Side-chain swaps in a nanobody against an HxlR-type helix-turn-helix protein

The surface this nanobody covers is mostly two helical stretches of an HTH hxlR-type domain-containing protein from the Bacteroidota/Chlorobiota group. It offers small nonpolar side chains and several aromatic rings, along with lysines and a glutamate. All structures and binding outcomes here are computed predictions, and none comes from an assay.

Target sequence: MENNLNPAHCPAMDTIALIGGRWKVVILHVLSKHARRFGEISVRVPSISRKVLTEQLKELEADGLISRKQYNELPRKVEYALTEYGESLCPLLAYIAAWTKESVHTRLN

Starting nanobody: QLQLVESGGGLVQAGGSMRLSCAASRNIVFYYVGWHRQAPGKQRELVAKIAVDRTKYADSVKGRFTISRDNTKNTVYLQMNSLKVEDTAVYYCAATDLLFDDSYWGQGTQVTVSS

Co-folded model of the target and the binder:
């Protein structure tokens, strides 16, 4: 006996809210390859401002998708990396990207 | 830089089976990874590709070949059954980043199907 699905509580919409916007999926994709410093992320996400990247990284960290690692060395080295939770999301993001890439190629010409 | 190493090629009789492996040097979750082949005097052609669980096959291999991946080993497999002499070629593993269009190629592995 299944509960009725509440439209205001769609689980898929919670996921969309978690990764939504123009930047978070790209940032997660960049970090899926390895841990990176702020500047390394910035170079791979064109058109993002430093202020916006800072805000996006803070939100992703607050949502538990990434962690901020500070190394014991001088000068200070800080890297961002996916958490286990963030890594578990990557197959879904890859599926979305693959679907879109195939659909856009078919439709655009 | 993503590196791809193919293995599993060799000589097999027609009607036989062979499994190719493509080991990647890092996580391939955000890549289309696939197999292309080039027979002597022919152009390189796509055989099969996979992203996550989305697959595509050349018509000439449908029903005979199966592509799969093991993300814990960063490895993509091509199971080739009911092999034909026409399947003789150098098989290349290739990966294309889903977001940035960067492509990477392995060195190739020879598959020879004898009658």
């Amino acid at each position: 006996m299944e509960n009725n699905l509440n439209p205001a509580h769609c689980p898929a919409m919670d996921t969309i809210a978690l990764i939504g916007g123009r930047w978070k999926v790209v940032i997660l994709h960049v970090l899926s390859k390895h841990a990176r410093r702020f500047g390394e992320i910035s170079v791979r996400v064109p058109s993002i401002s430093r202020k916006v990247l800072t805000e996006q990284l803070k939100e992703l960290e607050a949502d538990g998708l990434i962690s901020r690692k500070q190394y014991n060395e001088l000068p200070r080295k800080v890297e961002y990396a996916l958490t286990e939770y963030g890594e578990s999301l990557c197959p879904l993001l890859a599926y979305i990207a693959a679907w879109t890439k195939e659909s856009v190629h078919t439709r655009l010409n | 830089q993503l590196q791809l190493v193919e293995s599993g090629g060799g000589l097999v009789q027609a009607g036989g089976s062979m499994r190719l492996s493509c080991a990647a040097s890092r996580n391939i979750v955000f890549y289309y990874v696939g197999w292309h082949r080039q027979a002597p005097g022919k152009q390189r052609e796509l055989v099969a590709k996979i992203a996550v669980d989305r697959t595509k096959y050349a018509d000439s291999v449908k029903g005979r070949f199966t592509i799969s991946r093991d993300n814990t080993k960063n490895t993509v497999y091509l199971q080739m059954n009911s092999l034909k002499v026409e399947d003789t070629a150098v098989y290349y593993c290739a990966a294309t980043d889903l977001l940035f269009d960067d492509s990477y190629w392995g060195q190739g592995t020879q598959v020879t199907v004898s009658s």

Numbering runs sequentially along each chain and follows no antibody scheme. Each mutant is built on the best design so far and compared with it.

1. The first mutant has leucine in place of Phe30 in CDR1 and isoleucine in place of Leu99 in CDR3. Phe30 rests against the target's His29, Ser32, Cys90, Leu93 and Ala94, and Leu99 against its Val26 and His29. Per the model, the pair probably impairs recognition of the target, so the starting design stays. No reliable pose emerges. Losing a well-surrounded aromatic ring could be costly, but this mutant cannot separate the two swaps.

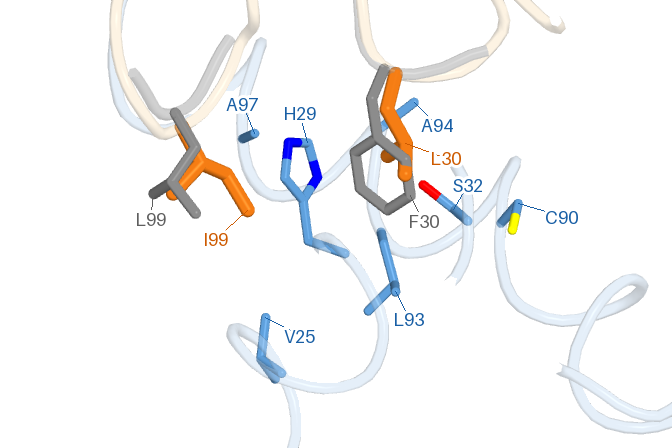
Leucine in place of Phe30 and isoleucine in place of Leu99, with old side chains gray, new ones orange and target residues, including His29, Cys90 and Leu93, blue. Dashes in these pictures mark polar contacts in a single prediction; some don't hold up in repeat predictions, and the text doesn't count them.

2. Next come histidine in place of Phe30 and glutamate in place of Tyr31, a CDR1 neighbor that only grazes target Lys33. Taken as a whole, this mutant is predicted to bind less tightly than the starting design, and it is dropped. Its placement is uncertain. Histidine keeps a ring but is smaller and more polar, which may suit the patch around target Leu93 poorly, though the glutamate could also be responsible.

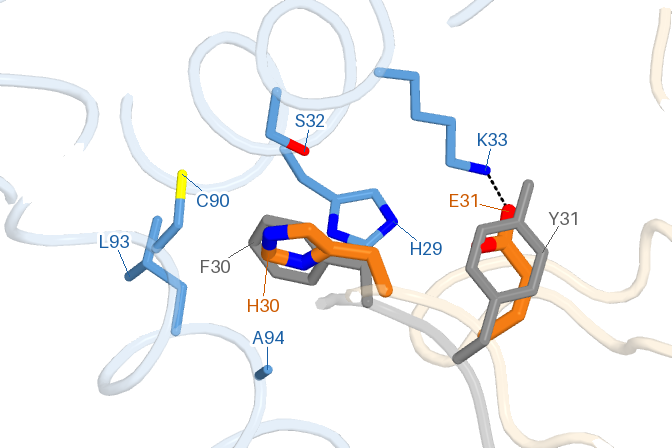
Histidine in place of Phe30 and glutamate in place of Tyr31, with target His29, Ser32, Lys33 and Leu93.

3. Asparagine goes in place of Asp53, a CDR2 residue in marginal contact with target Tyr95. The predicted call is weakened binding, so aspartate stays. There is no dependable pose to explain this. Since the swap removes a charge while nearly preserving shape, the charge itself may matter.

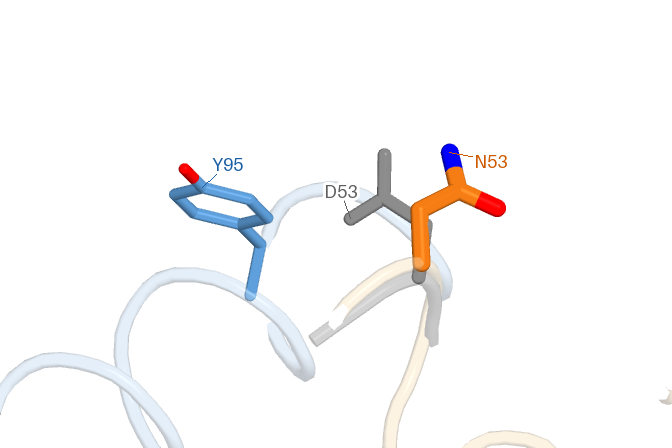
Asparagine in place of Asp53, with target Tyr95.

4. This mutant puts tryptophan in place of Phe30, whose ring reaches target His29 and Ser32 on one helix and Cys90, Leu93 and Ala94 on the other. Per the model, the swap probably enhances recognition, and it is carried forward. Trp30 keeps all those neighbors and now hydrogen-bonds to target Ser32, while binder Phe100 picks up target Val26. The likely reason is that an indole offers both more nonpolar surface and an NH donor, which phenylalanine lacks.

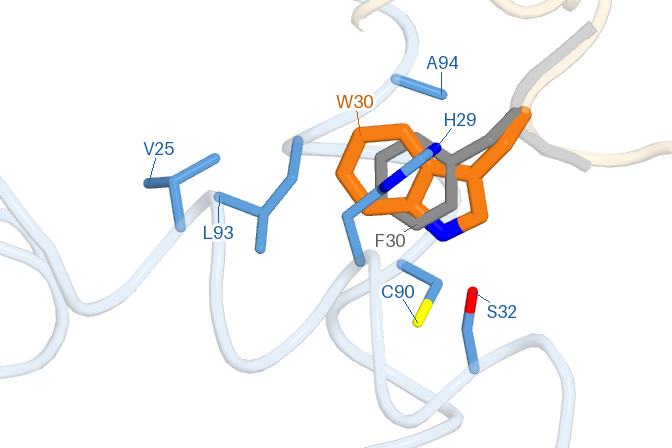
Tryptophan in place of Phe30, with target His29, Ser32, Cys90, Leu93 and Ala94.

5. Here we have asparagine in place of Val52 in CDR2 and leucine in place of Asp97 in CDR3. Val52 lies against target Ala94 and Tyr95, while Asp97 hydrogen-bonds to target His29 and forms a salt bridge with target Lys33. This mutant is predicted to bind far less tightly than the best design so far, and it is discarded. The model cannot place it with confidence. A polar group at a nonpolar contact and a hydrocarbon at a charged one are both plausible causes.

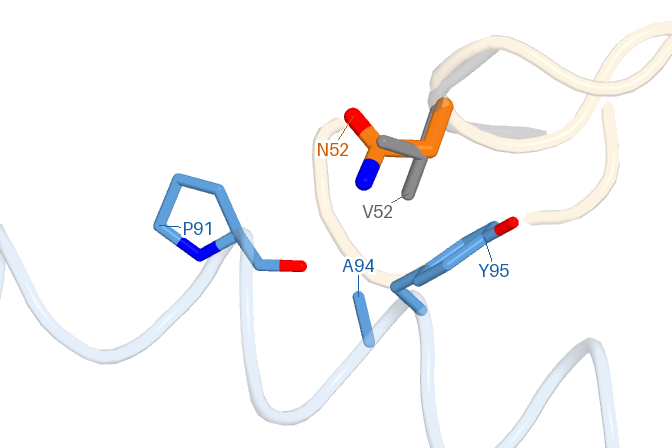
Asparagine in place of Val52, overlaid on the earlier design's pose, with target Pro91, Ala94 and Tyr95.

6. Methionine goes in place of Asp53, which just brushes target Tyr95. The computed verdict is weaker binding, and the swap is not kept. Met53 reaches target Tyr95, Trp99 and Glu102, and binder Val52 gains target Ala98, but binder Arg54 loses its packing against target Tyr95, Ala98 and Trp99. The methionine seems to displace its own neighbor, a reminder to check what a new contact costs elsewhere.

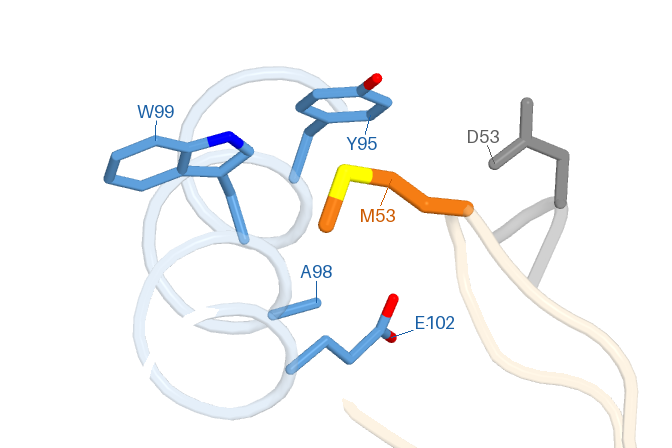
Methionine in place of Asp53, with the old binder overlaid on the new pose beside target Tyr95, Ala98, Trp99 and Glu102.

7. In CDR3, threonine goes in place of Asp101, the salt-bridge partner of target Lys101. Per the model, this probably impairs recognition, so aspartate stays. Thr101 finds no lasting partner, and binder Val29, Tyr31 and Phe100 lose packing against target Cys90, Lys33 and Val26, respectively. A neutral hydroxyl cannot replace the ion pair, which may help seat the whole nanobody.

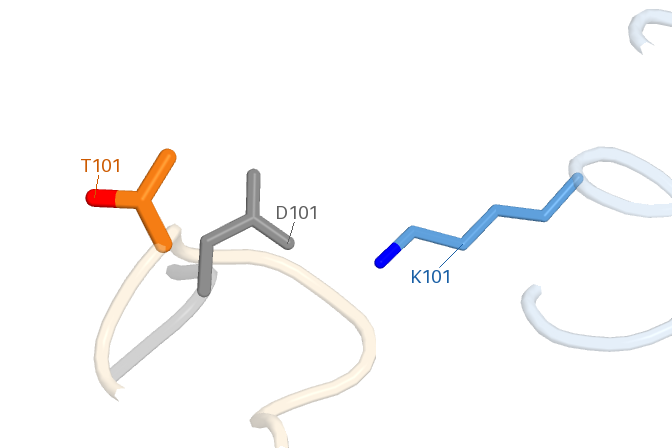
Threonine in place of Asp101, with target Lys101.

8. Now arginine goes in place of Trp30, which spans both target helices and hydrogen-bonds to target Ser32. Taken alone, this swap is expected to make binding far looser than in the best design so far, and tryptophan stays. No trustworthy pose results. Arginine is also large and can donate hydrogen bonds, so the site probably needs a broad, uncharged face. Repulsion from nearby target Lys33 could add to the penalty.

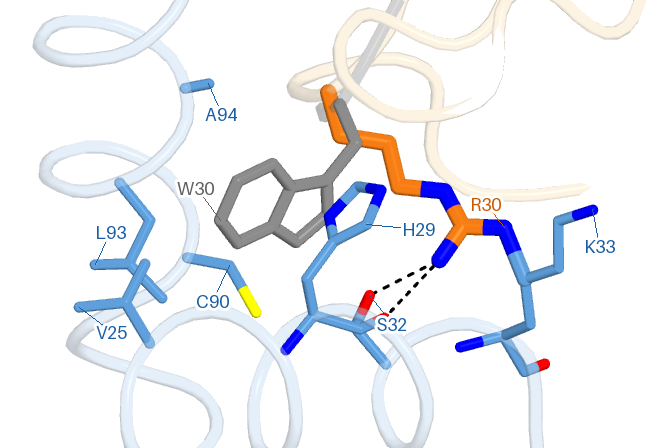
Arginine in place of Trp30, with target His29, Ser32, Lys33, Cys90 and Leu93.

9. This CDR2 mutant has tyrosine in place of Val52 and isoleucine in place of Arg54. The valine touches target Ala94 and Tyr95, and the arginine lies along target Tyr95, Ala98 and Trp99. The predicted call is roughly unchanged binding, and the pair is not adopted. Both new residues keep those contacts. Tyr52 also meets target Pro91 and hydrogen-bonds to its backbone, and Ile54 reaches target Glu102. Binder Lys49 gains a salt bridge to that glutamate and Asp53 a hydrogen bond to target Tyr95, but binder Val29 and Tyr31 lose packing against target Pro91 and Lys33. Gains in CDR2 may be offset by losses in CDR1.

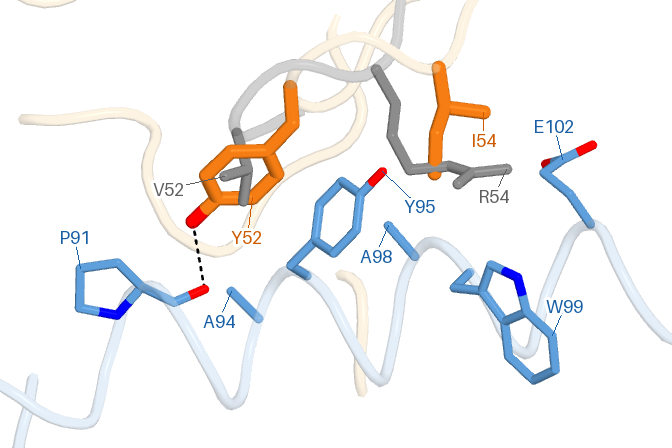
Tyrosine in place of Val52 and isoleucine in place of Arg54, with target Pro91, Tyr95, Trp99 and Glu102.

10. Asparagine goes in place of Trp30, the ring spanning both helices, and lysine in place of Phe100, which contacts target Val26, His29, Val30 and Arg44 from CDR3. Per the model, recognition probably suffers badly, and both swaps are dropped. The pose is unresolved. Each swap removes aromatic packing, and the lysine may also bring like charge toward target Arg44, but their shares are unknown.

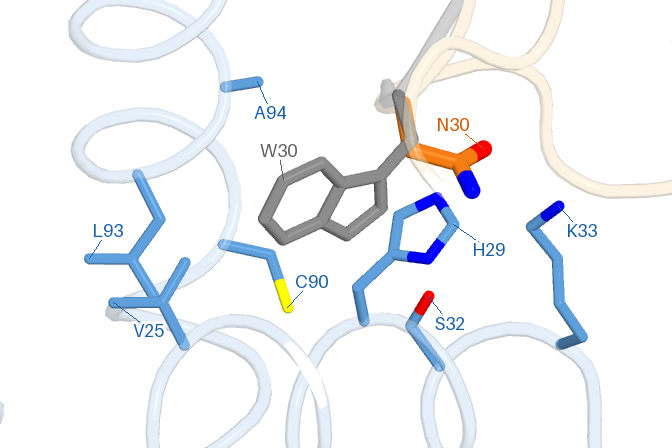
Asparagine in place of Trp30, overlaid on the earlier design's pose, with target His29, Ser32, Cys90 and Leu93.

11. This mutant carries isoleucine in place of Tyr32 in CDR1 and phenylalanine in place of Ala51 in CDR2. The tyrosine hydrogen-bonds to target Glu102, and the alanine hardly reaches target Ala98. Together they are predicted to give much looser binding than the best design so far, and neither is kept. Without a credible pose, I can only suggest the lost hydroxyl, crowding by the new ring, or both.

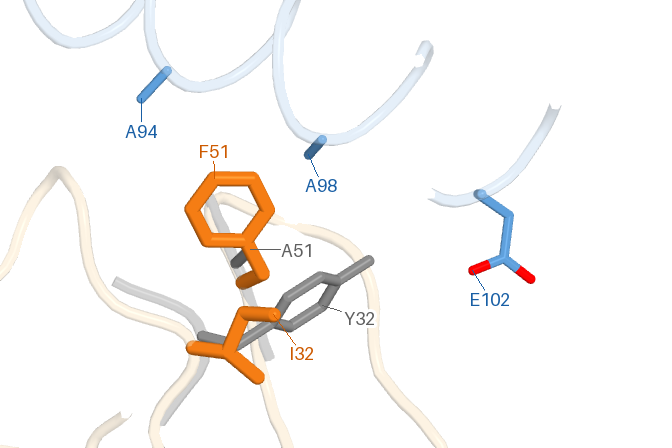
Isoleucine in place of Tyr32 and phenylalanine in place of Ala51, with target Ala94, Ala98 and Glu102.

12. Leucine goes in place of Arg26, which hydrogen-bonds from CDR1 to the backbone of target Lys33, and alanine in place of Arg54, which covers target Tyr95, Ala98 and Trp99. The computed call is weakened binding, so both arginines stay. Neither new residue holds a contact, although binder Leu98 gains target Ala97. Alanine is probably too short to reach the aromatic patch, and the lost backbone bond may count too.

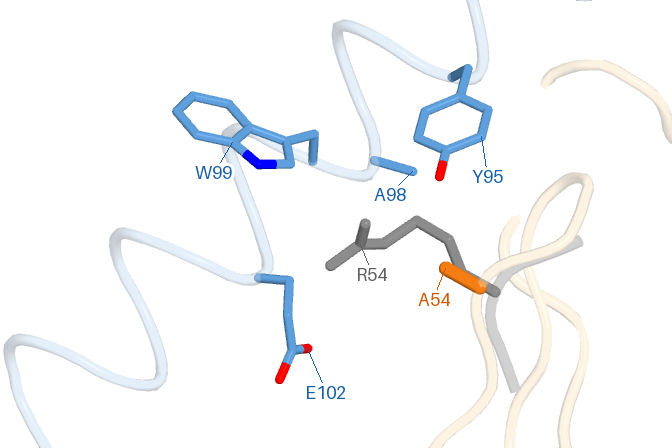
Alanine in place of Arg54, with target Tyr95, Ala98, Trp99 and Glu102.

13. Next are lysine in place of Tyr31, which leans on and hydrogen-bonds to target Lys33, and valine in place of Asp53, at the edge of target Tyr95. Per the model, the pair probably impairs recognition severely, and it is discarded. No convincing pose appears. The new lysine may repel the target's lysine, and removing Asp53 has already looked unfavorable by itself.

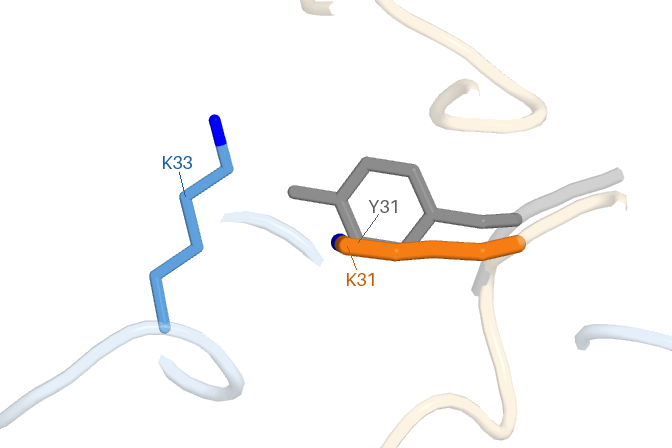
Lysine in place of Tyr31, with target Lys33.

14. Isoleucine goes in place of Leu99, which touches target Val26 and His29. Taken alone, this mutant is predicted to bind more tightly than the best design so far, and it is carried forward. Ile99 retains only the His29 contact, so the contacts do not explain the gain. Branching nearer the backbone might steady CDR3. The result also points to leucine at position 30 as the liability in the first mutant, although the background differs.

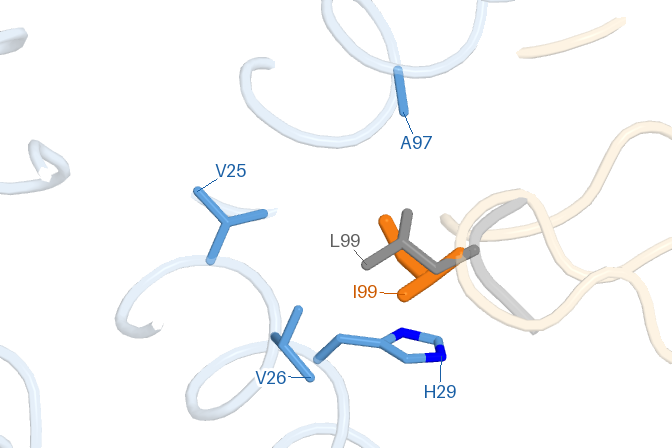
Isoleucine in place of Leu99, with target Val25, Val26, His29 and Ala97.

15. Threonine goes in place of Asp53, still only skimming target Tyr95. The predicted verdict is weaker binding, and aspartate stays. Thr53 settles against that tyrosine and binder Leu98 gains a backbone hydrogen bond with target Lys101. However, binder Arg54 loses its hydrogen bond to target Tyr95 and its packing against Tyr95 and Ala98. As with methionine, this suggests that Asp53 helps position its neighbor.

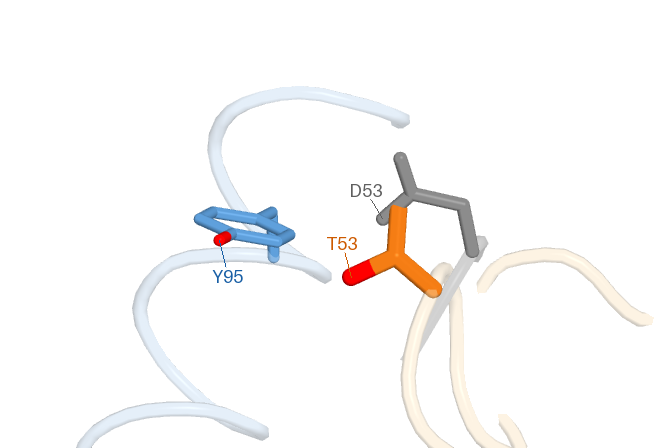
Threonine in place of Asp53, with target Tyr95.

16. This mutant has threonine in place of Ile28, a CDR1 residue without a persistent target contact, and isoleucine in place of Arg54. The arginine here lies against target Tyr95, Ala98, Trp99 and Glu102, with a hydrogen bond to the tyrosine and a salt bridge to the glutamate. Per the model, the pair probably enhances recognition, and both are kept. Thr28 also stays off the target, while Ile54 covers target Tyr95, Ala98 and Trp99 without the polar bonds. Nonpolar bulk may be enough there, but an indirect contribution from Thr28 cannot be excluded.

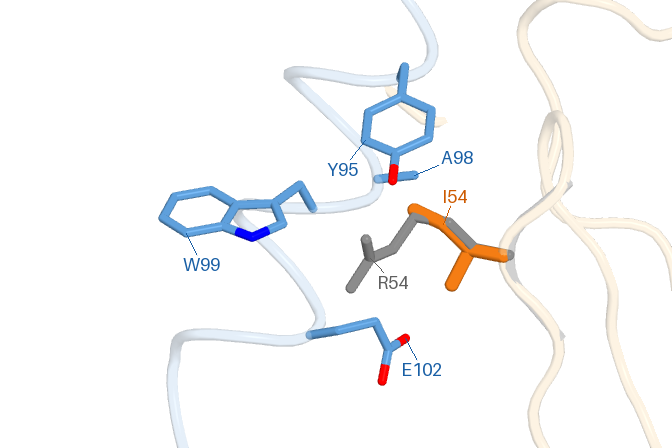
Isoleucine in place of Arg54, with target Tyr95, Ala98, Trp99 and Glu102.

That last mutant is the best design overall, with threonine in place of Ile28, tryptophan in place of Phe30, and isoleucine in place of both Arg54 and Leu99. Its predicted binding is far better than the starting design's, though the modelled interface is only moderately confident.

Final nanobody: QLQLVESGGGLVQAGGSMRLSCAASRNTVWYYVGWHRQAPGKQRELVAKIAVDITKYADSVKGRFTISRDNTKNTVYLQMNSLKVEDTAVYYCAATDLIFDDSYWGQGTQVTVSS

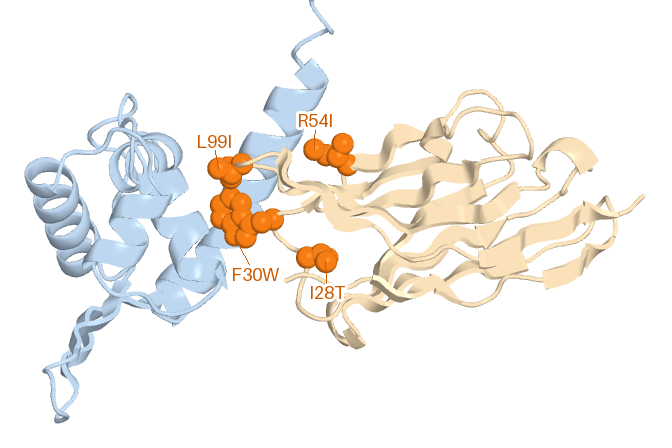
The whole final complex, with the target pale blue, the binder pale orange and side chains that differ from the start as orange spheres.

So what does this target want? The predictions favor a large aromatic at binder position 30, with tryptophan the best of those tried, spanning the helices and hydrogen-bonding to target Ser32. Around it, the favored design uses nonpolar side chains: Val29 on target Cys90 and Pro91, Val52 and Leu98 around target Ala94, and Ile99 and Phe100 on target His29. Binder position 54 seems to need enough bulk to cover target Tyr95, Ala98 and Trp99, but no charge.

The predictions also favor keeping the polar partners, most clearly binder Asp101 opposite target Lys101. The cases for binder Asp97 and Tyr31 at target Lys33, and binder Tyr32 at target Glu102, rest on double swaps, as do those for Val52 and Phe100. Binder Asp53 is preferred to every replacement tried, despite its slight contact. The predictions argue against smaller or charged residues at position 30, against removing the binder's aspartates opposite target lysines, and against new contacts that come at a neighbor's expense.